The target was a GNAT family acetyltransferase from Pseudovibrio, possibly a single domain of the full protein. The site spanned helices, strands and connecting loops, and the binder was a nanobody. All structures here were computed, and every verdict on binding is a prediction from a modeled interface, not a measurement.

Target sequence: MDIVEFAPEHMEHLLDIWLKASVQAHDFIPSSFWEGMLPAMQDTYLPAARTWVALDNGQPQGFVSLVEDNLAALFVSPDQQGKGIGRLLMSRAKAQSKRLQLTVYKENVSAYGFYLAQGFSVLNEQSDPHTGHPELLMEWVGD

Starting nanobody: DVQLQASGGGSVQAGGSLRLSCVASQNNVKFGVVGWYRQVPGSQRERVALILGFSTIYAGSVEGRFTISRDNAKNSIYLQMNNLKPEDSAVYYCRARNSDSYWGQGTQVTVSS

Backbone model:
Amino acid sequence: MDIVEFAPEHMEHLLDIWLKASVQAHDFIPSSFWEGMLPAMQDTYLPAARTWVALDNGQPQGFVSLVEDNLAALFVSPDQQGKGIGRLLMSRAKAQSKRLQLTVYKENVSAYGFYLAQGFSVLNEQSDPHTGHPELLMEWVGD
Amino acid sequence: DVQLQASGGGSVQAGGSLRLSCVASQNNVKFGVVGWYRQVPGSQRERVALILGFSTIYAGSVEGRFTISRDNAKNSIYLQMNNLKPEDSAVYYCRARNSDSYWGQGTQVTVSS
Repeated sequence: MDIVEFAPEHMEHLLDIWLKASVQAHDFIPSSFWEGMLPAMQDTYLPAARTWVALDNGQPQGFVSLVEDNLAALFVSPDQQGKGIGRLLMSRAKAQSKRLQLTVYKENVSAYGFYLAQGFSVLNEQSDPHTGHPELLMEWVGD
Repeated sequence: DVQLQASGGGSVQAGGSLRLSCVASQNNVKFGVVGWYRQVPGSQRERVALILGFSTIYAGSVEGRFTISRDNAKNSIYLQMNNLKPEDSAVYYCRARNSDSYWGQGTQVTVSS
């Protein structure tokens, strides 16, 4: 498992991972919401971030994206979850900054539990203006 | 080459409101990340509000009082600042990002007690 910087040849696989993982994790949100975001993910969001990709024999299995000290995305292919890939990607993100912040839907219990296990704590709760669902603002501070 | 023009600063008494605007000079340039930052002389520039795709993040000191928004048709980024406090006095800078990063020149906000 290699962690490499994002390159244009990874885009198609990253969008597939992002879509499948988002739909799986968010059964409280229609899949059409995530599908409608694909053009923005490709054209604006990923280009504005610094992204690392987890490769298994050259095949993308997950990625992590940062904007400043914000963890804008961390996704693992649904069929590759539970194999420690998320921890590898998080370790790369922590190497880039002494502090990380993120938001996570409160109803995404699995992701919230993962971030707690990674040493994040909740700073506050807010409402996502796009979906109306509650989100938690979380922070990790390194040494 | 994209230039960001920030405006809307000024002097206001505590409890007042201001709306900051930031206009990008180039049509059809899309930004995936936009934000507002502020700086008091002698201090580091601090993040006030950020739009990351569909997520919005605020500094704790402005939570509930400030609202960032954007209007892509007008190439504009806004910061609505309500219930202003003397501690909010600073030069406010907008920032917009795609694969490149652009800063506005700043607009002064002064809040008197």

Residues are numbered sequentially along each chain, not by an antibody scheme. At the start, the binder's CDR2 loop lay against target residues including Met37, Val67, Asn70 and Leu137. Binder Arg47 in the framework and Arg95 and Arg97 in CDR3 formed salt bridges with target Glu68. Each round changed the binder and compared it with the baseline, the best design so far.

In round 1, arginine 97 to lysine was a neutral change for predicted binding. The CDR3 residue traded its salt bridge with target Glu68 for a hydrogen bond to the backbone of Ala48. One polar contact may have made up for the other, and the baseline stayed.

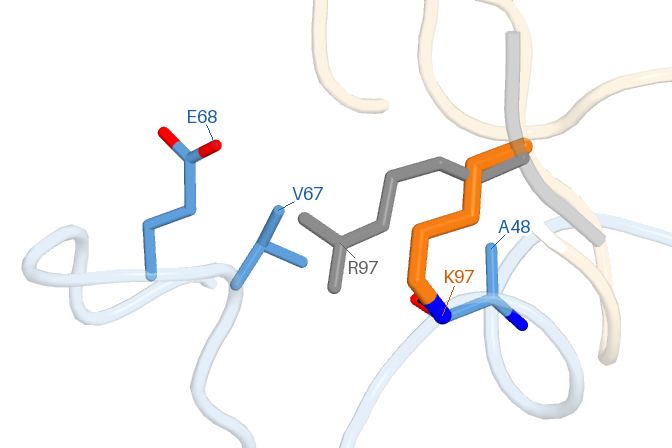
Arginine 97 to lysine near target Ala48, Val67 and Glu68, with the old side chain gray, the new one orange and target residues blue. Only one of the repeated predictions is pictured each time, with dashes for its possible hydrogen bonds; the text goes by what most predictions agree on, which may be fewer bonds.

In round 2, glycine 53 to tryptophan made predicted binding much stronger. Lacking a side chain, this CDR2 glycine had only grazed target Tyr45 and His130. Tryptophan packed against Met41, Tyr45, Leu46, Ser65, Ala72 and Ala73 and hydrogen-bonded to the Tyr45 backbone. Its broad ring apparently filled a vacant, largely hydrophobic pocket. This became the baseline.

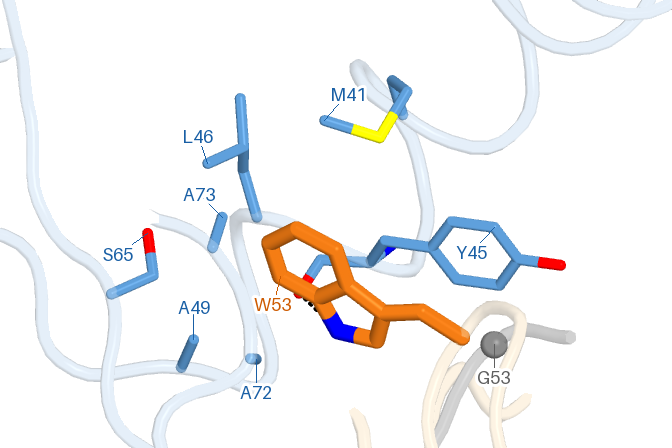
Glycine 53 to tryptophan among target Met41, Tyr45, Leu46, Ser65, Ala72 and Ala73.

When phenylalanine 54 to leucine was modeled in round 3, the complex was essentially unaffected. In CDR2, the ring had rested on target Trp18, Phe33, Trp34, Met37 and Tyr45. Leucine kept Phe33 and Met37 and added packing and a backbone hydrogen bond with His130. An aromatic ring seemed optional here, but the baseline was retained.

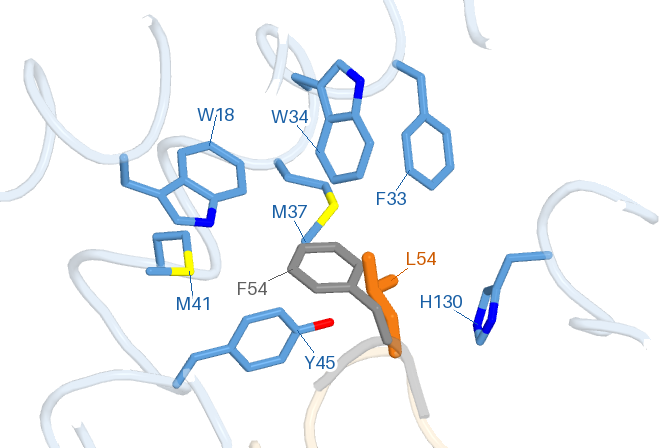
Phenylalanine 54 to leucine near target Trp18, Phe33, Trp34, Met37 and His130.

Introduced together in round 4, phenylalanine 54 to leucine and arginine 95 to isoleucine were a large setback for predicted binding. Ile95 lost the salt bridge to target Glu68 and found no steady partner, while binder Tyr37 and Arg97 stopped packing on that glutamate. Since Leu54 alone had been neutral, removing the charge at 95 was the likely cause. The pair was dropped.

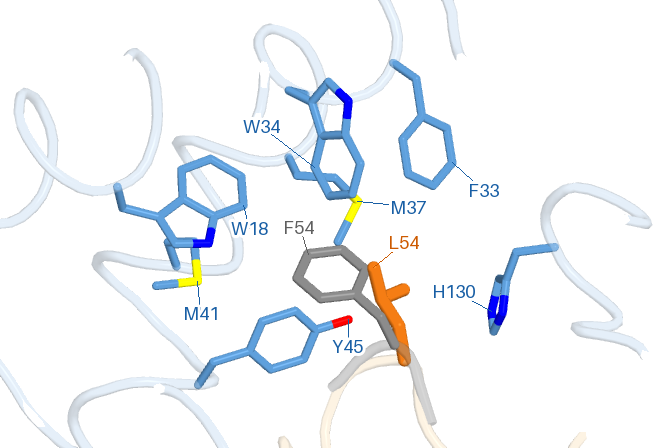
Phenylalanine 54 to leucine, one of this round's changes, beside target Phe33, Met37 and His130.

In round 5, leucine 52 to isoleucine made predicted binding weaker. This CDR2 residue still touched target Val67 and Asn70 but no longer reached Ala72. Binder Tyr37 also lost packing with Glu68, and binder Phe54 with Trp34. Isoleucine branches closer to the backbone, which may have fitted these surroundings less well. Leucine stayed.

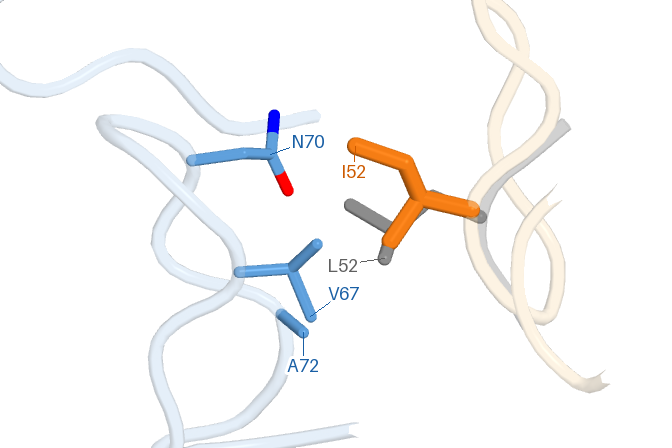
Leucine 52 to isoleucine beside target Val67, Asn70 and Ala72.

When leucine 50 to isoleucine and phenylalanine 54 to isoleucine were modeled in round 6, the complex was stabilized. Position 50 in CDR2 remained peripheral, now brushing target Val67 and Glu68 as well as Asn70. Ile54 gave up Trp18 and Trp34, kept Phe33, Met37 and Tyr45, and added His130. Binder Arg47 gained a hydrogen bond to Asn70, and Ile57 replaced Ser55 in packing against target Thr103. Neither change could be credited alone, and both entered the baseline.

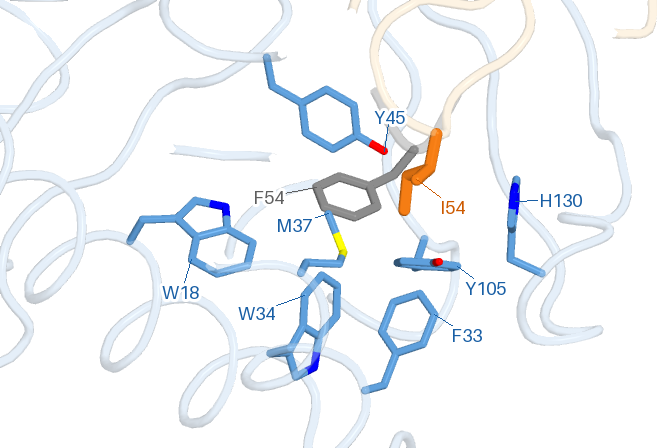
Phenylalanine 54 to isoleucine near target Phe33, Met37, Tyr45 and His130.

In round 7, arginine 95 to leucine with serine 99 to alanine was a major setback for predicted binding. Position 99 in CDR3 only skimmed target Pro47 and Ala48 either way. Leu95 could not pair with Glu68, and binder Arg97 lost its salt bridge there too. As in round 4, this pointed to a need for positive charge at 95. Neither change was kept.

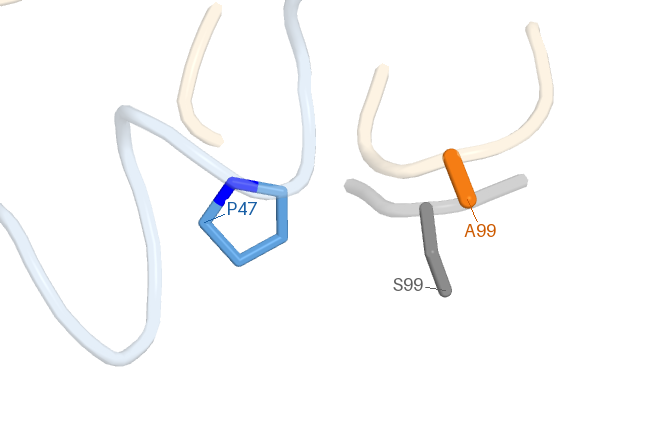
Serine 99 to alanine near target Pro47.

In round 8, serine 55 to arginine made predicted binding much weaker. The CDR2 serine had hydrogen-bonded to target Thr103. Arginine did too, adding packing, a bond to the Thr103 backbone and a salt bridge with Glu135, while binder Ile57 lost Leu137. These contacts did not readily explain so large a drop, although the long side chain may have disturbed the loop's fit. Serine stayed.

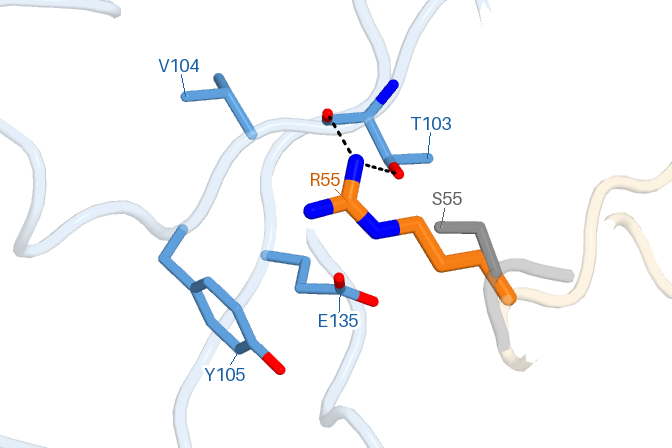
Serine 55 to arginine near target Thr103, Tyr105 and Glu135.

When glycine 32 to leucine and isoleucine 57 to serine were modeled in round 9, the complex was strongly destabilized. Gly32 in CDR1 had lightly touched target Thr44, Tyr45 and Ala48, and Ile57 in CDR2 had packed against Thr103 and Leu137. The variant could not be placed reliably, so its contacts were unknown. Crowding at 32 or lost hydrophobic packing at 57 could have been responsible, and the baseline stood.

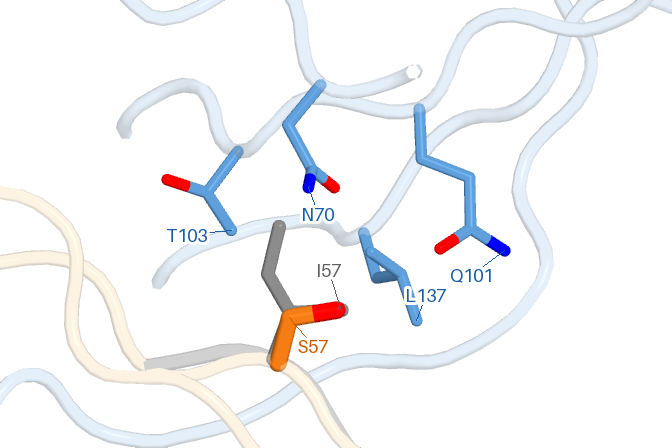
Isoleucine 57 to serine, laid onto the earlier design's pose, near target Asn70, Gln101, Thr103 and Leu137.

In round 10, isoleucine 50 to glutamate with leucine 52 to isoleucine was a neutral change for predicted binding. Glu50 brought a like charge near target Glu68, Ile52 again lost Ala72, and binder Tyr37 let go of Glu68. Meanwhile, binder Arg47 gained a hydrogen bond to Gln101, and Trp53 reached Ala49 and Val67. Those gains may have offset the losses, showing that the cost of Ile52 could depend on context. The baseline was unchanged.

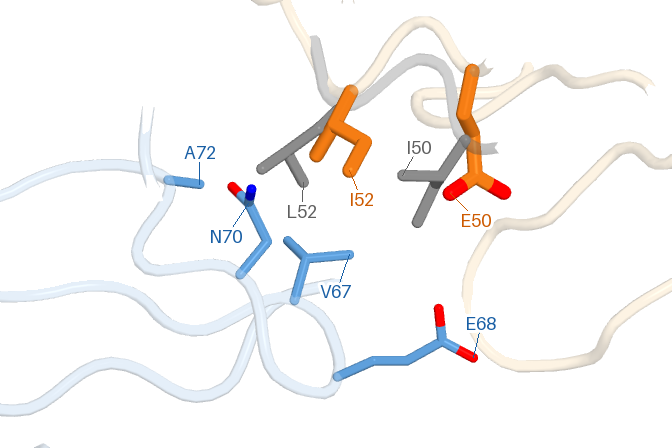
Isoleucine 50 to glutamate and leucine 52 to isoleucine near target Val67, Glu68, Asn70 and Ala72.

In round 11, isoleucine 50 to leucine with arginine 97 to leucine made predicted binding far weaker. Leu50 only brushed target Asn70, and Leu97 had no charge to offer Glu68. Binder Arg47 also lost its salt bridge to Glu68, and Tyr37 its hydrogen bond and packing. The wider loss of this polar network plausibly drove the result, though the two changes could not be separated. Both were discarded.

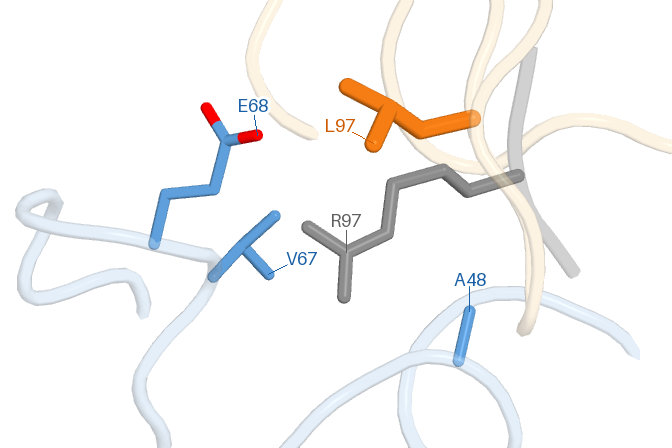
Arginine 97 to leucine near target Ala48, Val67 and Glu68.

When leucine 52 to phenylalanine was modeled in round 12, the complex was stabilized. The ring met the same target residues, Val67, Asn70 and Ala72, but binder Trp53 gained Ala49, and Ile57 gained Gln101 and Leu102. The larger, flatter side chain may have seated CDR2 more snugly. This became the baseline.

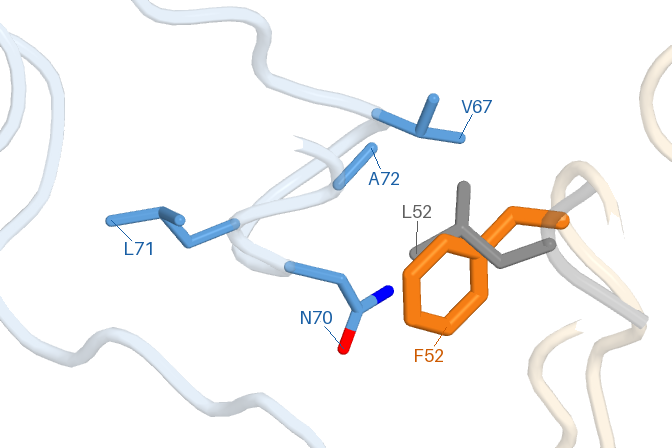
Leucine 52 to phenylalanine beside target Val67, Asn70, Leu71 and Ala72.

In round 13, threonine 56 to valine with serine 99 to threonine was neutral for predicted binding. Position 56 in CDR2 hydrogen-bonded to target Gln126 through its backbone, which valine preserved, and position 99 still only grazed Pro47. Binder Arg97 lost its Glu68 salt bridge, suggesting, as in round 1, that this one bridge was expendable. The baseline stayed.

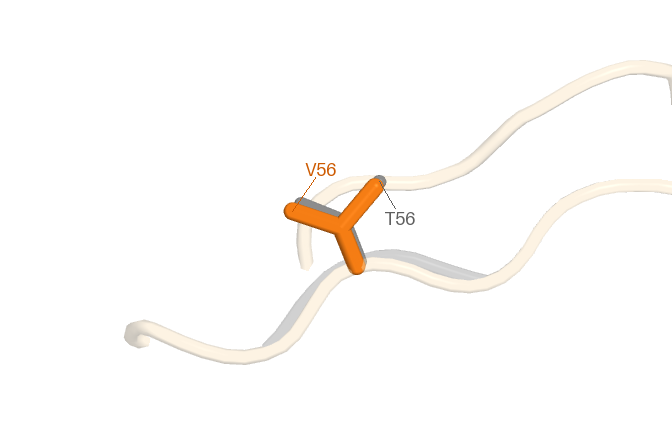
Threonine 56 to valine, with no target residue close enough to be drawn.

In round 14, lysine 30 to phenylalanine with tryptophan 53 to phenylalanine made predicted binding much weaker. Lys30 in CDR1 had rested on target Thr44, and Trp53 had filled its pocket. No trustworthy pose emerged. Phenylalanine is smaller than tryptophan and lacks its ring hydrogen-bond donor, but the change at 30 could equally have contributed. Neither was adopted.

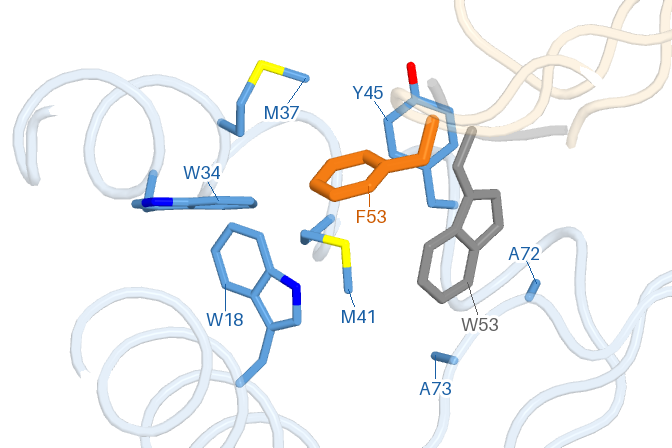
Tryptophan 53 to phenylalanine near target Met41, Tyr45, Ala72 and Ala73.

When tryptophan 53 to aspartate was modeled in round 15, the complex was severely destabilized. Aspartate packed against and hydrogen-bonded to target Tyr45 but abandoned the rest of the pocket. Binder Lys30 also lost Thr44, and Ile54 lost Phe33 and Met37. A short, charged side chain seemed ill suited to this hydrophobic space, and tryptophan stayed.

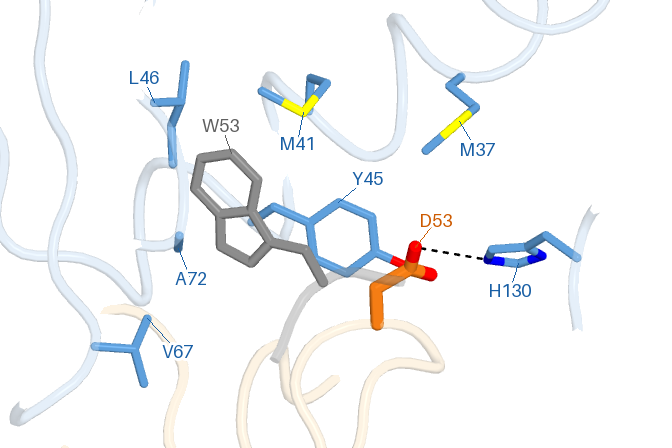
Tryptophan 53 to aspartate near target Met41, Tyr45, Leu46 and Ala72.

The best design overall came from round 12 and carried Ile50, Phe52, Trp53 and Ile54. Its interface was modeled with confidence, and its predicted binding was far stronger than at the start.

Final nanobody: DVQLQASGGGSVQAGGSLRLSCVASQNNVKFGVVGWYRQVPGSQRERVAIIFWISTIYAGSVEGRFTISRDNAKNSIYLQMNNLKPEDSAVYYCRARNSDSYWGQGTQVTVSS

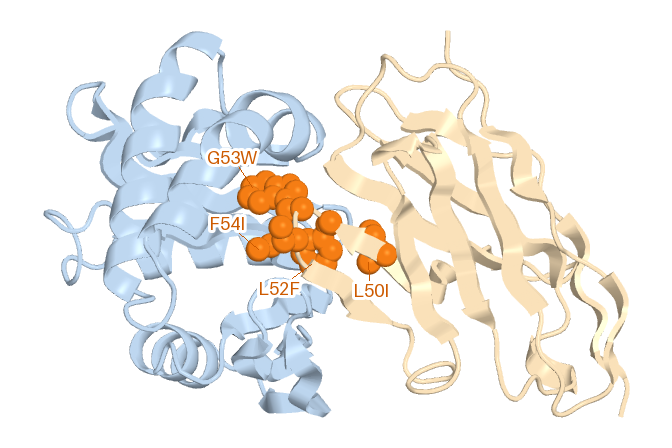
The whole final complex, with the target pale blue, the binder pale orange and side chains that differ from the start as orange spheres.

For this target, the predictions favored a hydrophobic CDR2 alongside a positively charged cluster. The clearest preference was tryptophan at binder position 53, filling the pocket around target Met41, Tyr45, Leu46 and Ala72. Flanking it, phenylalanine suited position 52 against Val67, Asn70 and Ala72, and isoleucine served at 54 against Phe33, Met37 and His130, where other hydrophobic residues were also tolerated. A small polar serine at 55 and a hydrophobic isoleucine at 57 covered the area around target Thr103. Target Glu68 was best met by binder Arg95, supported by Arg47, Tyr37 and a basic residue at 97. Positions 56 and 99 accepted conservative changes. The predictions argued against a small or acidic residue at 53, arginine at 55, and hydrophobic replacements that dismantled the network around Glu68.